# Reshaping an antibody Fv against UPF0102 protein HQ494_13995

The target, from Alphaproteobacteria: MAPTAKPAKQKAWRLGHVAELFATWRLRLKGYRIITRRFRSRVGEIDIIARRGDVLVFIEVKARRDAATAAHAISARQKRRITRTAQVFVQAHPSLALMDQRFDAILVSPRRWPVHLVDAWRPGL

The starting Fv: VH: EVKLVESGGGLVKPGGSLKLSCAASGFDIDDYSMSWVRQTADKRLEWVASILIEDPTRYSGSVKGRFTISRDIARNILYLQMSSLRSEDTAMYYCARNSPLNYPLVYWGQGTLVTVSA VL: DVVVTQTPLSLPVSLGDQASISCRSSQSVLYSNGIILMEWYLQKPGQSPKLLIYKISRRASGVPDRFSGSGSGTDFTLKISRVEAEDLGVYYCFQRTGNSLTFGGGTKLEIK

In silico complex, binder last:
């Protein structure tokens, strides 16, 4: 019996983890400080939370074959979950409350530089 | 579009109980922190209670232990259960929705009057 | 408990004047749980309060640029550079510090 074959799901998980590491490095090169990664709550998860100056940034990392489209890479359902999860984070970190909040995406594709979409969406009122 | 309508106010004797409702429309109450704020006859405002995303609750010291904030997500209603009412609880009670992430009270209802009198 | 002292209680002005309203917090701590978030609200007669300023100095959507907020530590100010008739009403500051949420006593802006 093969004990723990490495199925496509485990390989995809490791490649997704590598994409987050590249996103983290790109952010650090741009002067961002990583606060936490894979922040989880009952309402969702945020891939990367970072800061630069007075801006607190909630970042979704997406692996995409076609990263340069004008269409949004992140669905409305994902935006809702990320926004709700960001609220949970800020509730737990009142010392960050004076910072501006921004929602970014980092699109990671094979054979291309990661694309950092600054201010990729804003929550509704 | 966003609308908050409070109800359930009235006259009650000291020591009594009352449950306020705030019917919300134009948004999903599960997506926002919500608050109750009261205004006394002298026009002073006092924060009463808040319910946050994932349902942590916060109370002012003047109502802690006597009031309970809650919400019914399916019906899109915010509640304030008031117990052991006192004359100083007499006020207009407003329901308010917090802005996402910035937390200010952006939308307010019209209020419902609670009078605590013997 | 945090006490927020708002002055003046009444501010009579002529249209076009500058108006200045102050709030002082009894809490002086500015560290992680002591960061003071100051908001300003306007309540016109027969209406619910409306947000003007949040995060000390940020104008809410639709608020004219004649409104400005400033301050640090325990002292905060709302200024109206040129008062218009639509600005009349009662102004409230609102302080949040960690789990402490407190309104000031109000300032009635009214015509002389």
């Amino acid at each position: 019996m093969a004990p723990t074959a490495k199925p496509a799901k485990q390989k995809a998980w490791r490649l997704g983890h590598v994409a987050e590491l590249f996103a983290t490095w790109r952010l650090r090169l741009k002067g961002y400080r990583i606060i936490t990664r894979r922040f989880r709550s009952r309402v969702g998860e945020i891939d990367i939370i970072a800061r630069r100056g007075d801006v607190l940034v909630f970042i979704e990392v997406k692996a995409r074959r076609d990263a340069a489209t004008a269409a949004h890479a992140i669905s409305a359902r994902q935006k809702r979950r990320i926004t709700r999860t960001a609220q949970v984070f800020v509730q737990a970190h009142p010392s960050l409350a004076l910072m501006d909040q921004r929602f970014d995406a980092i699109l990671v594709s094979p054979r291309r530089w990661p694309v950092h979409l600054v201010d990729a969406w804003r929550p509704g009122l | 579009e966003v609308k908050l309508v409070e109800s359930g106010g009235g006259l009650v004797k000291p020591g009594g109980s009352l449950k306020l409702s705030c019917a919300a429309s134009g948004f999903d109450i599960d997506d926002y922190s919500m608050s109750w704020v009261r205004q006394t006859a002298d026009k002073r405002l006092e924060w009463v209670a808040s319910i946050l995303i994932e349902d942590p609750t916060r109370y002012s010291g003047s109502v802690k232990g006597r009031f309970t904030i809650s919400r019914d997500i399916a019906r899109n209603i915010l509640y304030l259960q008031m117990s052991s009412l006192r004359s100083e609880d007499t006020a207009m009670y407003y329901c308010a929705r917090n802005s996402p992430l910035n937390y200010p009270l952006v939308y307010w209802g019209q209020g419902t009057l609670v009078t605590v009198s013997a | 408990d945090v006490v927020v002292t708002q002055t003046p209680l009444s501010l009579p002005v002529s249209l076009g004047d500058q108006a200045s309203i102050s709030c002082r917090s009894s809490q002086s701590v500015l560290y992680s749980n002591g960061i003071i978030l100051m908001e300003w609200y306007l309540q016109k007669p027969g209406q619910s309060p409306k947000l003007l300023i949040y995060k000390i100095s940020r104008r809410a959507s639709g608020v004219p640029d004649r409104f400005s907020g400033s301050g640090s530590g325990t002292d905060f100010t709302l200024k109206i550079s040129r008062v218009e008739a639509e600005d009349l009403g009662v102004y409230y500051c609102f302080q949040r510090t960690g789990n402490s949420l407190t309104f000031g006593g109000g300032t009635k802006l009214e015509i002389k």

The site spans helical residues from R80 to A97, the loop at R42 and V43, the stretch from L98 to F103, and the C-terminal tail. Initially, CDR-H1 aspartates meet R80 and R84, CDR-H2 and CDR-H3 flank Q87, and the light chain surrounds L98.

H: and L: mark the binder's heavy and light chains, each numbered sequentially; unprefixed residues are the target's. Each mutant is built on and compared with the incumbent, the best design so far. All structures and binding effects are model predictions, untested by experiment.

## H:R58L

Would ordering H:R58L give me a better binder? No, a worse one is predicted. Neither side chain at this CDR-H2 position steadily contacts the target. H:E54 loses its hydrogen bond to S41, so the effect may be indirect.

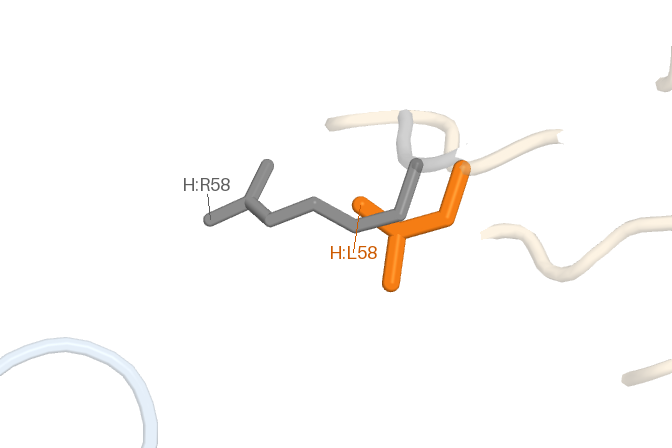
H:R58L has no target residue near enough to draw; in all close-ups, old side chains are gray, new ones orange and target residues blue. In every panel, a dashed line is a polar contact in that particular model; the description keeps to bonds found in a majority of the models.

## H:I53T, H:P100F, L:S32H, L:I56Y

Is binding tighter, looser or the same? Much looser, by prediction, and the mutant cannot be placed reliably. In the incumbent, H:I53 lies against V43, Q87 and V88, and L:I56 against L98, while H:P100 and L:S32 only graze the target. Lost hydrophobic contact or crowding by the new rings could be responsible.

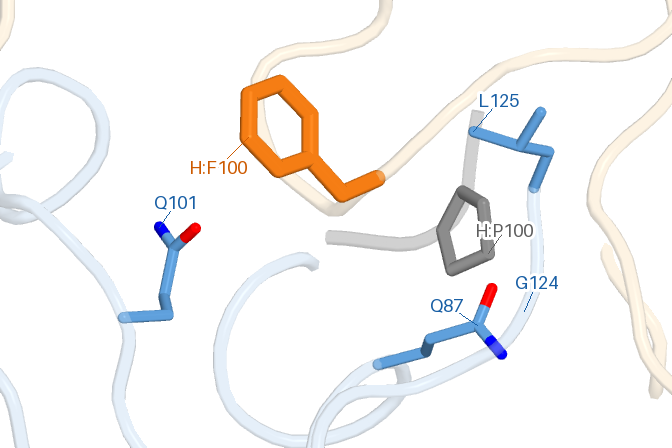
H:P100F, overlaid on the incumbent's pose, with Q87, Q101, G124 and L125.

## H:D28E, H:L52F, H:L101S, L:S32A

Do these substitutions raise, lower or preserve binding? They are predicted to lower it. In CDR-H3, H:L101 rests against A86, Q87, Q101 and F103, but serine reaches only Q101. H:E28 loses the R80 salt bridge, H:F52 keeps the Q91 contact, and L:A32 no longer brushes S95. Shrinking the leucine plausibly hurts, though it is not tested alone.

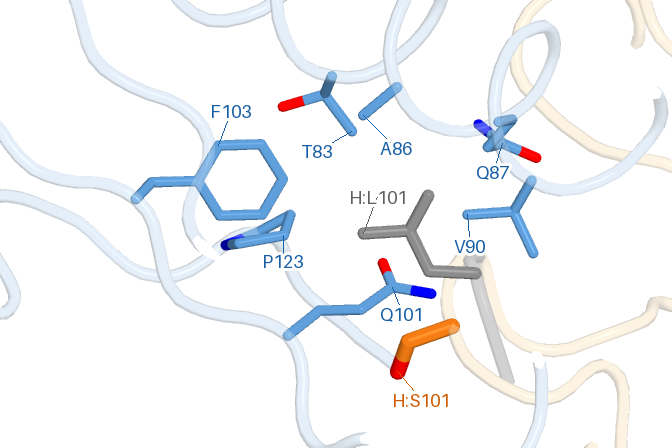
H:L101S with A86, Q87, Q101 and F103.

## L:I56L

Does L:I56L affect binding? It seems to: predicted binding weakens sharply, with no dependable pose. This CDR-L2 isoleucine leans on L98. Leucine is just as hydrophobic but branches farther from the backbone, suggesting that shape matters here.

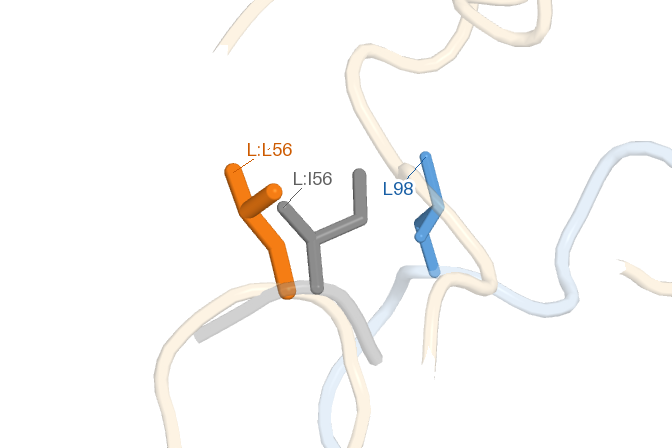
L:I56L, overlaid on the incumbent's pose, beside L98.

## H:D31E

What verdict would you give H:D31E? Strongly unfavourable; computed binding falls. H:D31 forms salt bridges with R80 and R84, and its backbone hydrogen-bonds to Q87. Glutamate keeps only R84, and although H:S33 gains a bond to Q87, both H:D28 and H:D30 lose their salt bridges. The extra methylene apparently disturbs the whole acidic cluster.

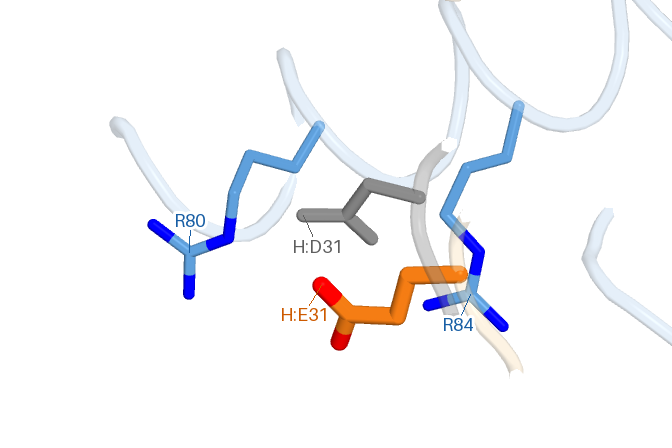
H:D31E with R80 and R84.

## H:E54L, H:P100L, H:Y103F, L:L37I

Would this mutant be a better binder to order? No, it is predicted to be far worse. H:L54 still covers R42, V43 and V88 but loses the glutamate's hydrogen bonds to the S41–V43 loop. H:L100 settles against T83, Q87 and P123. H:F103 keeps V90 and adds A97, but lacks the hydroxyl to bond with Q87's backbone. L:I37 loses L98, and H:I53 trades V43 and V88 for R84. These combined losses may outweigh the new contacts.

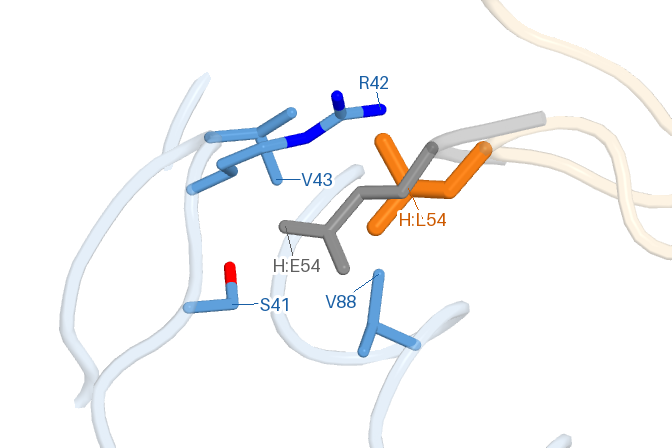
H:E54L with S41, R42, V43 and V88.

## H:D28Y

Tighter, looser or unchanged with H:D28Y? Looser, the model predicts. In CDR-H1, a salt bridge to R80 gives way to a ring lying against that arginine. Here, tyrosine seems a poorer partner than aspartate, whether through lost charge or added bulk.

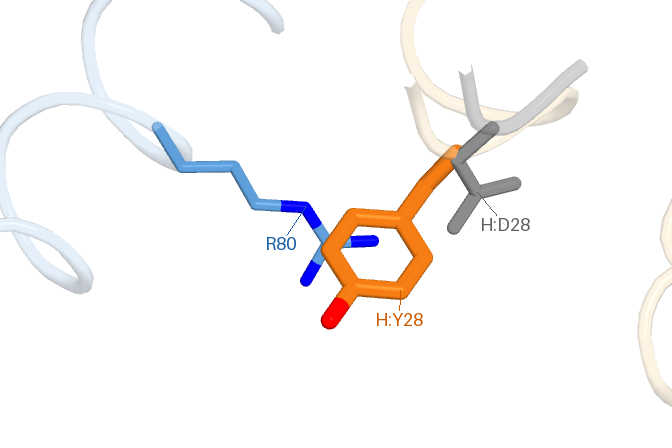
H:D28Y beside R80.

## L:S32F, L:L37V, L:K55F, L:I56M

Does this set raise, lower or preserve binding? It lowers predicted binding greatly, leaving the pose uncertain. L:L37, L:K55 and L:I56 all contact L98 in the incumbent, and L:K55 also hydrogen-bonds to M99's backbone, which a phenyl ring cannot do. Rebuilding so much around L98 probably spoils the fit, but no single cause is isolated.

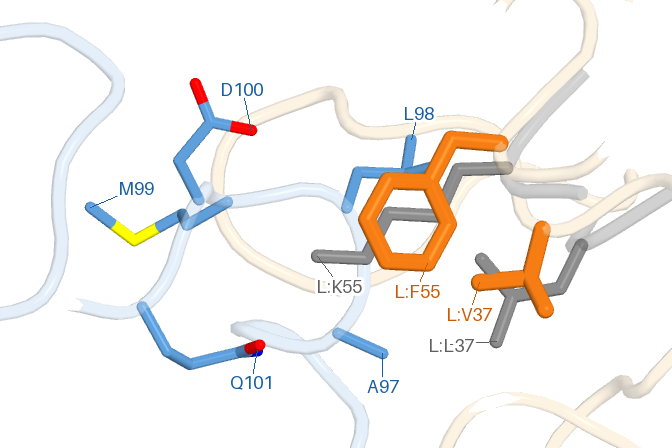
L:K55F and L:L37V, overlaid on the incumbent's pose, with target residues A97 to Q101.

## H:D28I, H:I53M, H:P56I, H:Y103F

Do these substitutions affect binding? They seem to: predicted binding improves, and this mutant becomes the incumbent. In CDR-H2, H:M53 trades V43 for R84 and Q91 while keeping Q87, V88 and its backbone bond to Q91. Flexible methionine may follow the helix better. H:I56 now grazes Q91, and H:E54 gains a salt bridge to R42 while losing bonds to S41 and V43.

H:I28 gives up the R80 salt bridge, and H:F103 exchanges Q87 and V90 for A97. Those contacts thus appear dispensable in this combination, though credit for the gain cannot be divided.

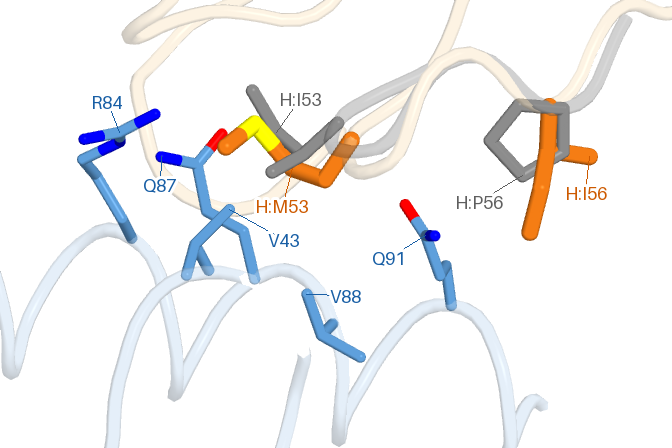
H:I53M and H:P56I with V43, R84, Q87, V88 and Q91.

## H:P104A

What is the verdict on H:P104A? Favourable; predicted binding rises, making this the incumbent. Neither residue holds a steady target contact, but neighbouring H:F103 now reaches V90 and Q91. Removing proline's constraint may let CDR-H3 seat that ring against the helix.

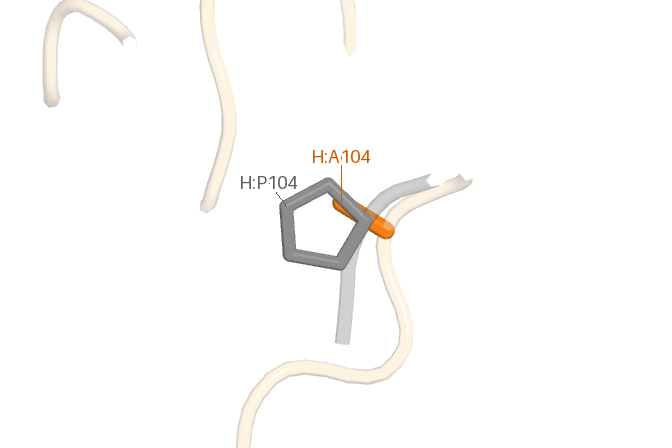
H:P104A, with no target residue near enough to draw.

## H:D31E, H:M53H, H:E54W, L:I56L

Would ordering this combination give me a better binder? No, a far worse one is expected, and no convincing pose emerges. H:D31E and L:I56L were each very damaging alone and may suffice to explain it. The rings replacing H:M53 and H:E54, near V88 and R42, cannot be judged separately.

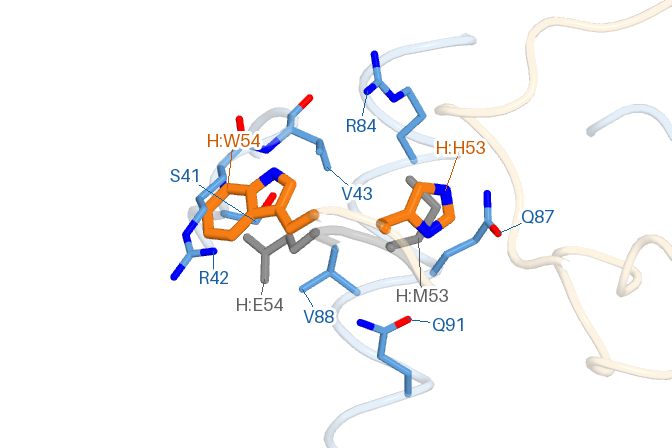
H:E54W and H:M53H, overlaid on the incumbent's pose, with R42, V43, R84, Q87, V88 and Q91.

## H:M53S, H:P100R, L:K55Y, L:R58H

Is this mutant tighter, looser or the same? Far looser in the prediction, with its placement unresolved. Serine lacks H:M53's reach along the helix, and arginine adds bulk and charge where H:P100 meets Q87 and L125. The CDR-L2 substitutions put at risk L:K55's hydrogen bonds to M99 and Q101 and L:R58's salt bridge to D100. Any of these could contribute.

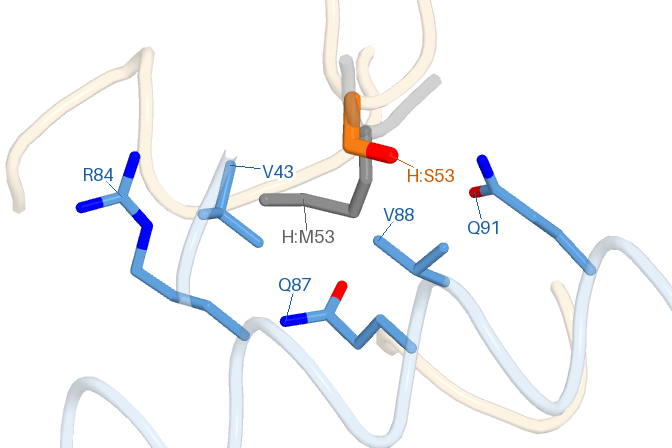
H:M53S, overlaid on the incumbent's pose, with V43, R84, Q87, V88 and Q91.

## H:I28V, H:R97F, L:S32V, L:L37F

Is binding raised, lowered or preserved? Lowered, according to the model. H:F97 replaces a hydrogen bond to L125's backbone with nonpolar contact, and H:V2, H:F27 and H:Y32 also meet L125. In CDR-L1, L:F37 retains A97 and L98, while L:V32 stays out of contact. H:V28 still just brushes R80. The contacts do not clearly explain the decline.

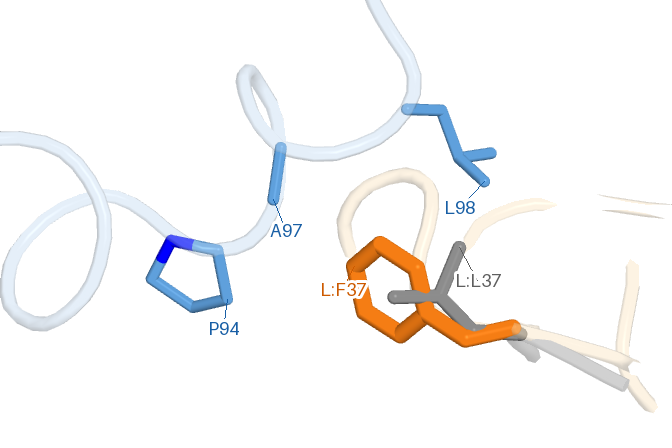
L:L37F with P94, A97 and L98.

## H:E54L, H:P100L, H:V106D, L:L37I

Does this set affect binding? It seems to: computed binding improves, and the mutant becomes the incumbent. H:L54 keeps R42 and V88, adds V43, and bonds to R42 through its own backbone. H:L100 leaves L125 to cover T83, Q87 and P123, while H:L101 and H:F103 gain contacts with Q87. L:I37 retains A97 and L98, and H:D106 makes no steady contact. H:M53 loses a contact with V43, and H:R97 its bond to L125.

H:E54L, H:P100L and L:L37I fared badly together earlier, so their value seems to depend on the intervening substitutions, H:V106D, or both.

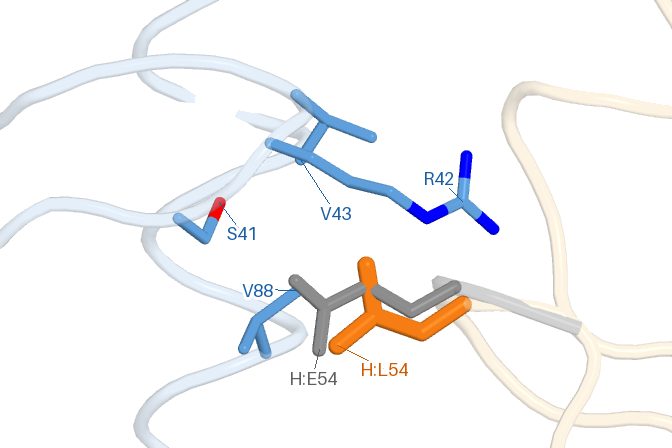
H:E54L with S41, R42, V43 and V88.

## The resulting design

The best design overall carries H:D28I, H:I53M, H:E54L, H:P56I, H:P100L, H:Y103F, H:P104A, H:V106D and L:L37I. It is predicted to bind far better than the start, with a confidently modelled interface.

Its sequence: VH: EVKLVESGGGLVKPGGSLKLSCAASGFIIDDYSMSWVRQTADKRLEWVASILMLDITRYSGSVKGRFTISRDIARNILYLQMSSLRSEDTAMYYCARNSLLNFALDYWGQGTLVTVSA VL: DVVVTQTPLSLPVSLGDQASISCRSSQSVLYSNGIIIMEWYLQKPGQSPKLLIYKISRRASGVPDRFSGSGSGTDFTLKISRVEAEDLGVYYCFQRTGNSLTFGGGTKLEIK

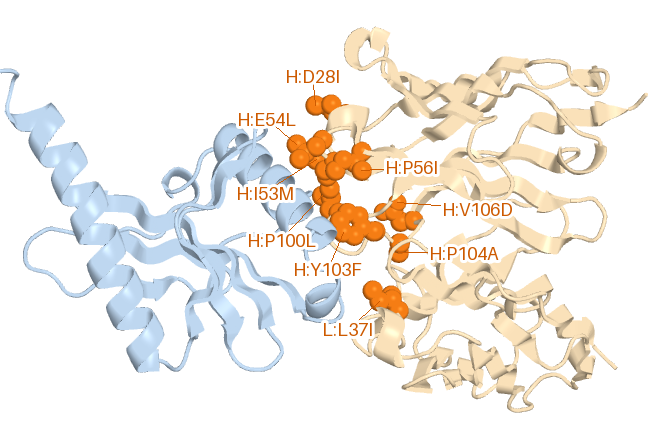
The final complex, with the target pale blue, the binder pale orange and side chains that differ from the start as orange spheres.

## What does this target want from a binder?

The predictions favor short acids facing R80 and R84, at H:D30 and especially H:D31, with H:D55 pairing with R42. Around Q87 they favor hydrophobic side chains: H:M53 and H:L54 toward V88, and H:L100, H:L101 and H:F103 from CDR-H3, with alanine rather than proline at H:104. Several of these arrived in groups, so their individual worth is uncertain.

Around L98, the favored arrangement is L:I35, L:I37 and L:I56, with L:K55 hydrogen-bonding to M99 and Q101 and L:R58 pairing with D100.

The predictions argue most strongly against the seemingly conservative H:D31E and L:I56L, and also against H:D28Y and H:R58L. Small polar residues at H:53 or H:101 and aromatics at L:55 appear only in weaker combinations, so they warrant caution.